# A nanobody against a Deinococcus DUF6756 protein

The target is a DUF6756 family protein from Deinococcus. Its site combines helices and neighbouring loops, with small and nonpolar residues lying among charged ones.

Target sequence: MRAEVQAALREAGLPPGALVPVRVTRYRAVLDRVRDTFTTGSRWTGHQRPLWTARKGHLVSAQVADGPSTVALLIPGPDAVWLLLEDWAGTKAEGRHWVFEGEARAAAAVLGQLFHVEYAVVARDCSWLLCENHHGVMTAVGDVMKERFQALLAQSVAGLAAPPQGGRVS

Starting nanobody: EVQLVESGGGLVQAGGSLGLSCSASGLLVEVRPMGWYRQAPGKQREFVARITVGGGTKYADTVKGRFTISRDNAKNTVYLQMNSLKPEDTAVYYCSSDRGRGENYWGQGTLVTVSS

Here is the predicted structure of the unmutated complex.
């Protein structure tokens, strides 16, 4: 996954430091915080199902036309994020997740160059999470991100998505 | 759905100039590499120009110094300025967005005819 992200940065014309792996001494703590905040799951799920299938609380989900563009629209400005990747078609070791950090626009550009991945983009303070499955269904968690996604869907901006299918505000 | 719509094609005399536009919907031109290709009658589609997310540009050798690709993120639009046009520039010009793994989104094309 690290080599694939570096190749994606090159294809996007971005410097190699625009999105960097979280250090091995920190990445477990990052994953544990994200899991404890946003999911009811207690273990790493690298190849049985997506990490985010057991989410806490109310969420907004909808089909989107282009996930990377939707990420960029929902996260304005130079917000620092964590990017979590699951490789469904790669040779990734069981239970292993890839964690990167950088600005949201770099994450969106890299996501536009990756294949066979499911991902989550997470606020550094864990106030929100945004993820997309391999069917193009995007899910927003956290009050601010849910509200932004609902507003985007209501505008029907550039044919990005249908109205939310089962979303609730709280 | 993703749509790319080209405009600005037409008839122009050799030595003249023409500007093409590509309006995008369903994607942002700032998060994917964007490009222009062209196809002359009876020929294969060929690369013309590309602009990366980071703003770097690349051109086919046959158009370097004459053509300029640019991007307006606020308008979600990509441009191709074509100067010093030659009859061999006659083609249908296609806007493209890089989707990765050698796949692209494609526009419908706009015809450019350069008369001698």
């Amino acid at each position: 996954m690290r080599a694939e992200v570096q190749a994606a940065l090159r294809e996007a014309g971005l410097p190699p430091g625009a999105l960097v792996p979280v250090r091995v001494t920190r990445y477990r703590a990052v994953l544990d915080r994200v899991r404890d905040t946003f999911t009811t799951g207690s273990r790493w799920t690298g190849h049985q199902r997506p990490l985010w299938t057991a989410r806490k609380g109310h969420l907004v989900s909808a089909q989107v036309a282009d996930g990377p563009s939707t990420v960029a629209l929902l996260i304005p400005g130079p917000d620092a994020v964590w990017l979590l990747l699951e490789d469904w078609a790669g040779t990734k070791a069981e239970g292993r997740h890839w964690v990167f950090e950088g600005e949201a626009r770099a994450a969106a550009a890299v996501l536009g160059q990756l294949f066979h991945v499911e991902y989550a983009v997470v606020a550094r303070d864990c106030s929100w999470l945004l993820c997309e499955n391999h069917h193009g269904v995007m899910t927003a968690v956290g009050d601010v991100m849910k509200e932004r996604f609902q507003a985007l869907l209501a505008q029907s901006v550039a044919g990005l998505a249908a109205p939310p299918q089962g979303g609730r505000v709280s | 759905e993703v749509q790319l719509v080209e405009s600005g094609g037409g008839l122009v005399q050799a030595g003249g100039s023409l500007g093409l536009s590509c309006s995008a919907s369903g994607l942002l031109v700032e998060v994917r590499p964007m490009g222009w290709y062209r196809q002359a009658p009876g020929k294969q589609r060929e690369f013309v120009a590309r602009i990366t997310v980071g703003g770097g540009t690349k051109y086919a050798d046959t158009v370097k110094g004459r053509f300029t690709i640019s991007r307006d993120n606020a308008k979600n639009t990509v441009y191709l300025q074509m100067n010093s046009l030659k009859p061999e520039d006659t083609a249908v010009y296609y806007c493209s967005s890089d989707r990765g793994r050698g796949e692209n989104y494609w526009g419908q094309g706009t015809l450019v005819t350069v008369s001698s």

All structures and binding effects here are computed, so however plausible, they remain unmeasured predictions. Numbering runs sequentially along each chain, without an antibody scheme, and residues belong to the nanobody unless marked as the target's. Each variant is compared with the parent sequence, the best design up to that point.

## The CDR1 and CDR3 arginines and their neighbours

Arg32Tyr/Asp98Lys alters two charged residues. In CDR1, Arg32 forms a salt bridge with target Asp66 and a hydrogen bond to the backbone of target Gly112; in CDR3, Asp98 lies near the like-charged target Glu11. The variant ranks far lower and cannot be placed reliably. Losing the salt bridge may outweigh any relief of repulsion, but either change could be responsible.

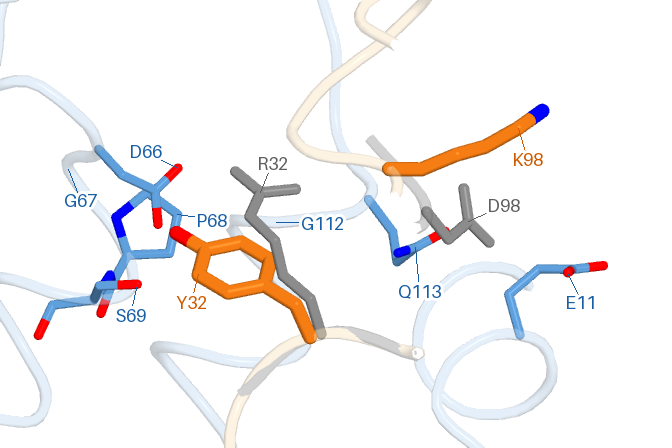
Arg32Tyr/Asp98Lys is overlaid on the parent pose near target Glu11 and Asp66, with old side chains gray, new ones orange and target residues blue. The close-ups each come from a single predicted structure, whose polar contacts are dashed; the description keeps to bonds found in a majority of the models.

Pro33His/Gly100Tyr replaces a CDR1 proline that grazes target Glu11 and Gln113 and a CDR3 glycine that grazes target Gly112 and Phe115. It also ranks far lower, with no dependable binding mode. Proline restricts a backbone and glycine frees it, so loop shape may have suffered.

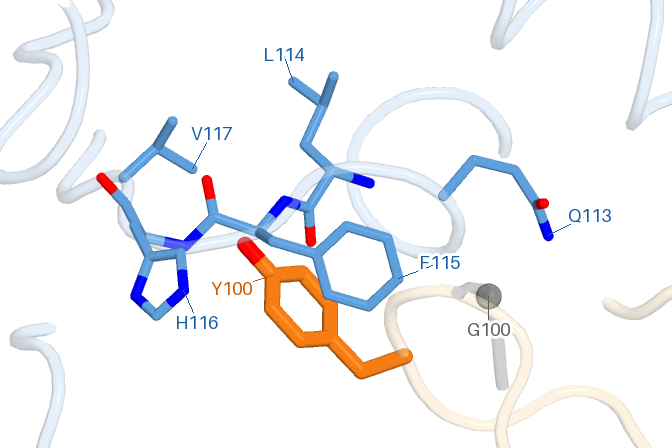
Gly100Tyr is overlaid on the parent pose beside target Gln113, Phe115 and His116.

Arg101Val changes a CDR3 residue that rests against target Phe115 and hydrogen-bonds to target His116. This alone sends the design far lower in rank and leaves its placement uncertain. A short, branched valine probably cannot reach the ring as arginine does, and its side chain offers no hydrogen bond.

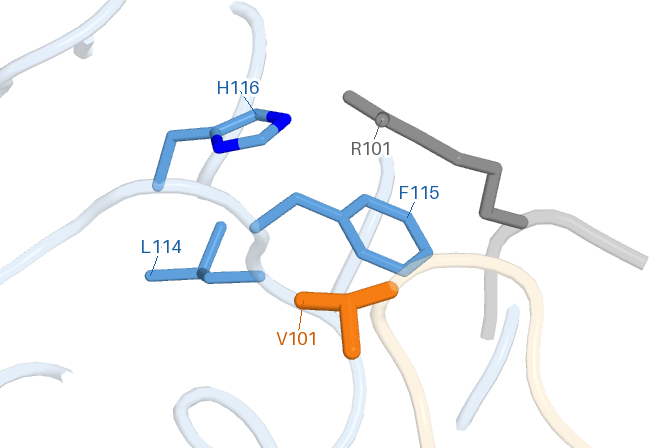
Arg101Val is overlaid on the parent pose near target Phe115 and His116.

Arg32Leu/Thr52Ser changes the partner of target Asp66 along with CDR2's Thr52, which contacts target Gly13. The pair ranks far lower, and no convincing complex emerges. Leucine cannot make arginine's polar bonds and serine offers less packing surface, so both may contribute. The starting design remains the parent sequence.

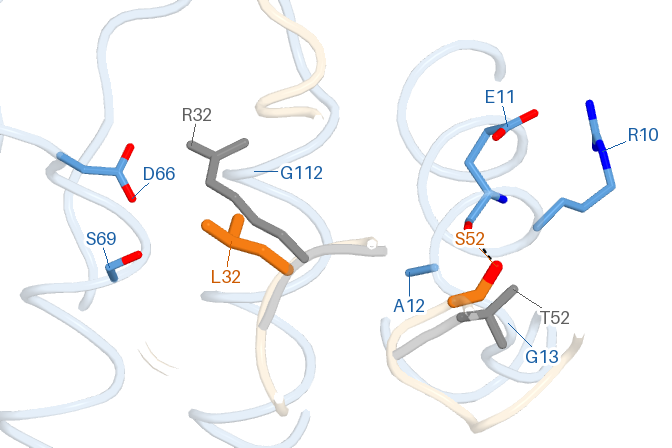
Arg32Leu/Thr52Ser appears with target Gly13, Asp66 and Gly112.

## CDR2 and CDR1 against the helices

In Thr52Tyr/Tyr105Leu, the threonine beside target Gly13 changes together with a CDR3 tyrosine that brushes target Ala65 and Asp66. The variant ranks higher and becomes the parent sequence. Tyr52 spreads across target Glu11, Ala12 and Gly13, while Leu105 makes no lasting contact. Elsewhere, Val2 gains contact with target Ala65 and Val31 with target Pro68 and Ala108, though Gly54 loses its backbone hydrogen bond to target Ala12. A flat ring plausibly suits this exposed stretch of backbone, but the changes are not tested separately.

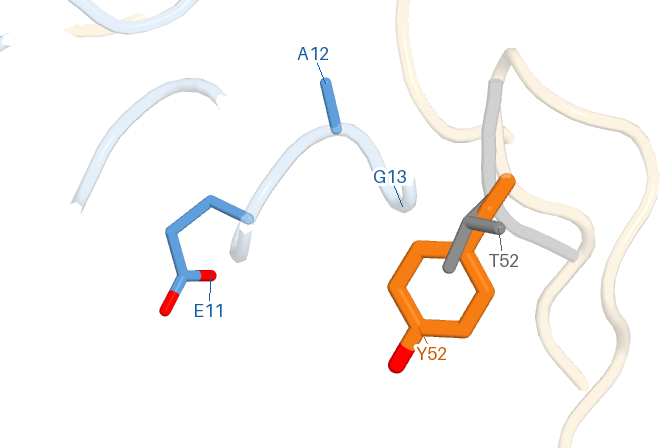
Thr52Tyr is shown beside target Glu11, Ala12 and Gly13.

Val31Met/Pro33His changes the valine now nestled against target Pro68, Ser69 and Ala108, and the proline skimming target Glu11, Ala12 and Gln113. It ranks far lower, without a trustworthy pose. Both His33 variants have fared this way, which casts suspicion on histidine, although methionine may also be too long.

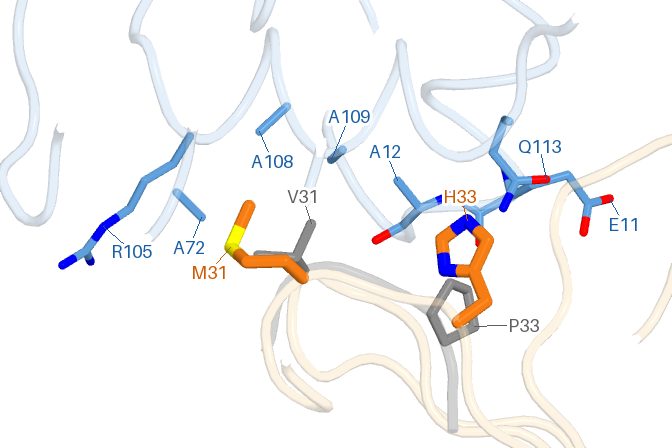
Val31Met/Pro33His appears with target Glu11, Ala108 and Gln113.

Val31Ile changes only that valine among target Pro68, Ser69 and Ala108. It ranks higher and is carried forward. Isoleucine touches the same residues, while Arg32 loses its packing against target Gly112. The extra carbon probably fills the space more snugly while preserving valine's branched shape.

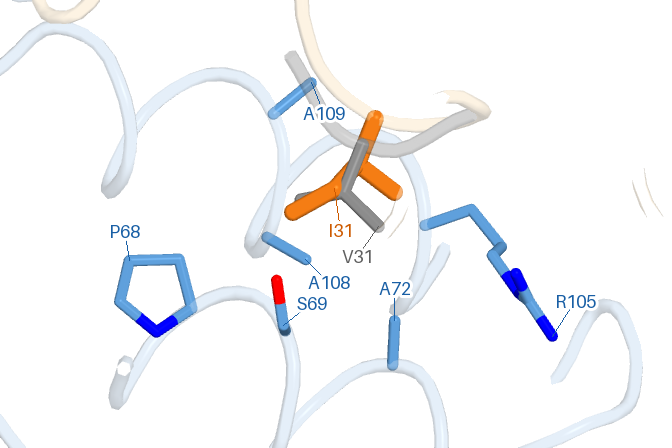
Val31Ile is shown among target Pro68, Ser69 and Ala108.

## The start of CDR1, and CDR3 near target Gln113

Leu28Phe/Gly100Ser involves a leucine that lies against target Ser69 and Leu73, its backbone hydrogen-bonded to that serine, and a glycine lightly touching target Gly112 and Gln113. The result ranks far lower. Phe28 keeps the leucine's contacts, and Ser100 meets target Glu11 and hydrogen-bonds to target Gln113, but the nanobody shifts. The added contacts do not explain the drop; the shift may reflect strain.

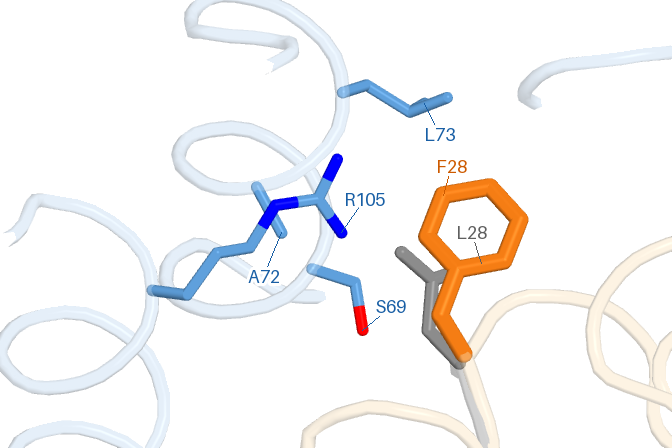
Leu28Phe is shown near target Ser69 and Leu73.

Leu27Val shortens a CDR1 residue in only glancing contact with target Asp66 and Ser69. The ranking is about level, so the parent sequence stays. Valine is equally peripheral, although the pose moves and Arg32 again rests against target Gly112. This side chain seems to contribute little.

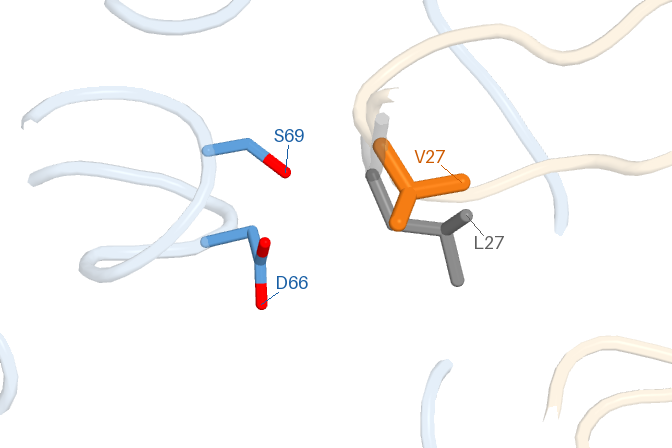
Leu27Val appears beside target Asp66 and Ser69.

Leu27Val/Asp98Glu repeats that change and lengthens Asp98, which now just reaches target Gln113. This variant ranks higher, and both changes are kept. Val27 stays marginal, while the backbones of Glu98 and Gly100 gain hydrogen bonds to target Gln113. Since Leu27Val alone is neutral, Asp98Glu probably supplies the gain, perhaps by settling the CDR3 loop.

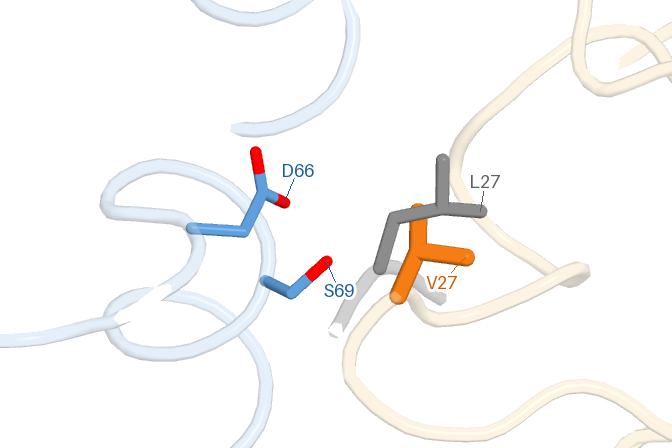
The Leu27Val change of this pair is shown with target Asp66 and Ser69.

Gly54Ser/Glu98Leu alters a CDR2 glycine at the fringe of target Ala12, Gly13 and Leu14, and the glutamate whose backbone bonds to target Gln113. It ranks lower. Ser54 hydrogen-bonds to the backbone of target Gly13, and Leu98 keeps its backbone bond and touches target Glu11, but Glu103 loses contact with target Phe115. Reduced flexibility in CDR2 or a disturbed CDR3 could account for this.

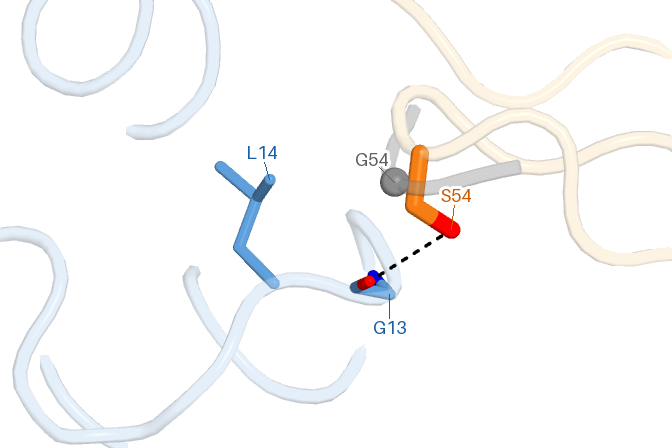
Gly54Ser is shown next to target Gly13 and Leu14.

## CDR1 between target Asp66 and Glu11

Arg32Tyr/Lys58Asp replaces the arginine bonded to target Asp66 and Gly112, plus a CDR2 lysine with no persistent target contact. Ranking higher, it becomes the parent sequence. Tyr32 hydrogen-bonds to target Asp66 and lies against both it and target Gly112; Asp58 stays off the interface. Tyrosine may substitute for arginine because, unlike leucine, it retains a polar tip, though an indirect effect of Asp58 is possible. The earlier Tyr32 result may therefore reflect Lys98 or the different parent sequence.

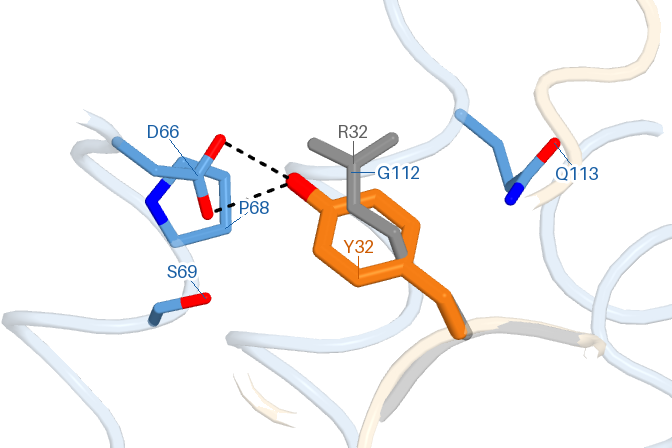
Arg32Tyr appears with target Asp66, Pro68 and Gly112.

Pro33Arg/Gly102Thr changes the proline, now seated against target Ala12, and a CDR3 glycine without a regular partner. The pair ranks lower. Arg33 contacts target Glu11 and hydrogen-bonds to its backbone, while Thr102 grazes target Phe115. These gains may not repay the altered backbone preferences of the loops.

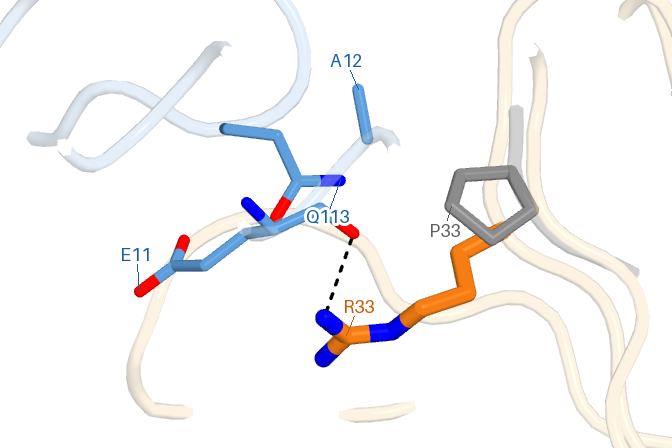
Pro33Arg is shown near target Glu11 and Ala12.

Pro33Lys/Glu98Ala again replaces the proline on target Ala12, along with the glutamate at target Gln113. It ranks lower too. Yet Lys33 forms a salt bridge with target Glu11, Ala98 keeps the backbone bond, and Ile31 gains contact with target Ala109. Proline's rigidity may be worth more than an ion pair, though removing glutamate confounds the comparison.

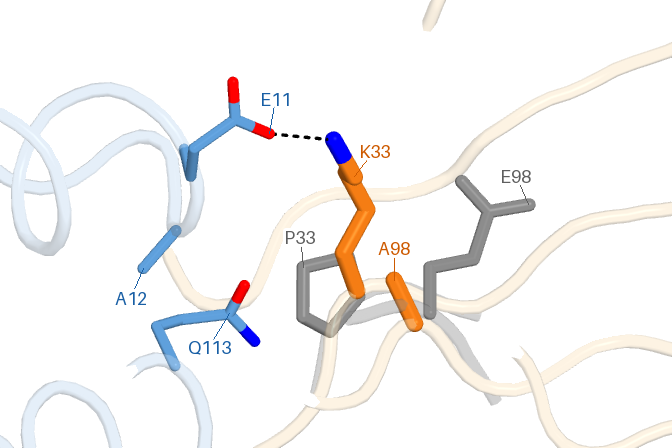
Pro33Lys/Glu98Ala appears with target Glu11, Ala12 and Gln113.

## The CDR2 tip at the nonpolar patch

Val53Leu/Glu98Tyr changes the same glutamate and a valine that sits against target Ala12, Leu14 and Ala109, bonded backbone to backbone with target Ala12. The variant ranks lower. Leu53 preserves those contacts, and Tyr98 keeps the bond to target Gln113 while touching target Glu11. The contacts offer no clear explanation.

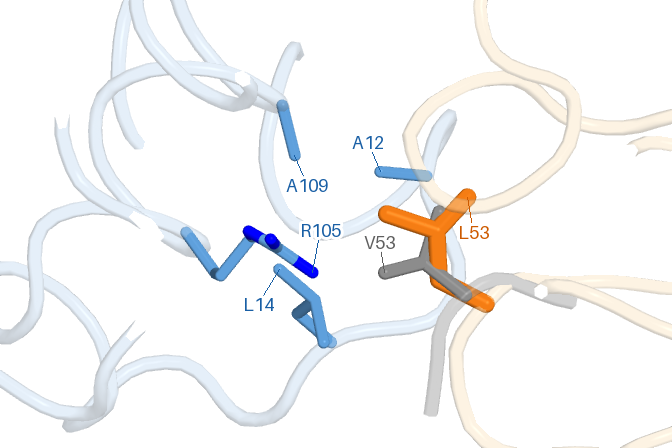
Val53Leu is shown among target Ala12, Leu14 and Ala109.

Leu28Pro/Val53Ile changes that valine and the leucine on target Ser69 and Leu73. It ranks far lower, and its position on the target is unresolved. Proline lacks an amide hydrogen and could disrupt the backbone bond to target Ser69, while isoleucine might crowd the nonpolar patch.

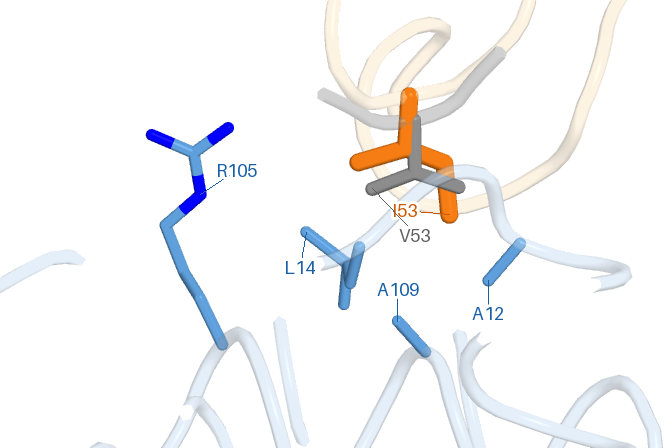
Val53Ile appears with target Ala12, Leu14 and Ala109.

## The whole interface

The best design carries Leu27Val/Val31Ile/Arg32Tyr/Thr52Tyr/Lys58Asp/Asp98Glu/Tyr105Leu. It ranks far higher than the start, with a confidently predicted interface.

Final nanobody: EVQLVESGGGLVQAGGSLGLSCSASGVLVEIYPMGWYRQAPGKQREFVARIYVGGGTDYADTVKGRFTISRDNAKNTVYLQMNSLKPEDTAVYYCSSERGRGENLWGQGTLVTVSS

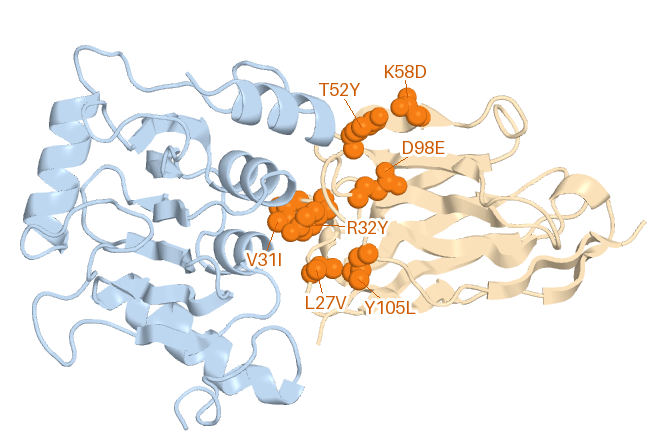
The final complex shows the target in pale blue and the nanobody in pale orange, with side chains that differ from the start as orange spheres.

The predictions favor a closely fitted CDR1: Leu28 against target Ser69 and Leu73, Glu30 paired with target Arg105, a branched Ile31 against target Pro68 and Ala108, and a long hydrogen-bond donor such as Tyr32 for target Asp66. In CDR2 they favor an aromatic Tyr52 over target Ala12 and Gly13, beside a compact Val53. In CDR3 they favor Glu98 and Gly100, whose backbones engage target Gln113, and the long Arg101 against target Phe115. The evidence is most direct for Ile31 and Arg101, followed by Glu98.

They argue against valine at 101 and, through paired changes only, against replacing Leu28, Pro33 or the tested loop glycines, enlarging Val53, or removing the acid at 98. In these models, extra polar contacts are no guarantee of a higher rank, and preserving loop shape appears to matter more.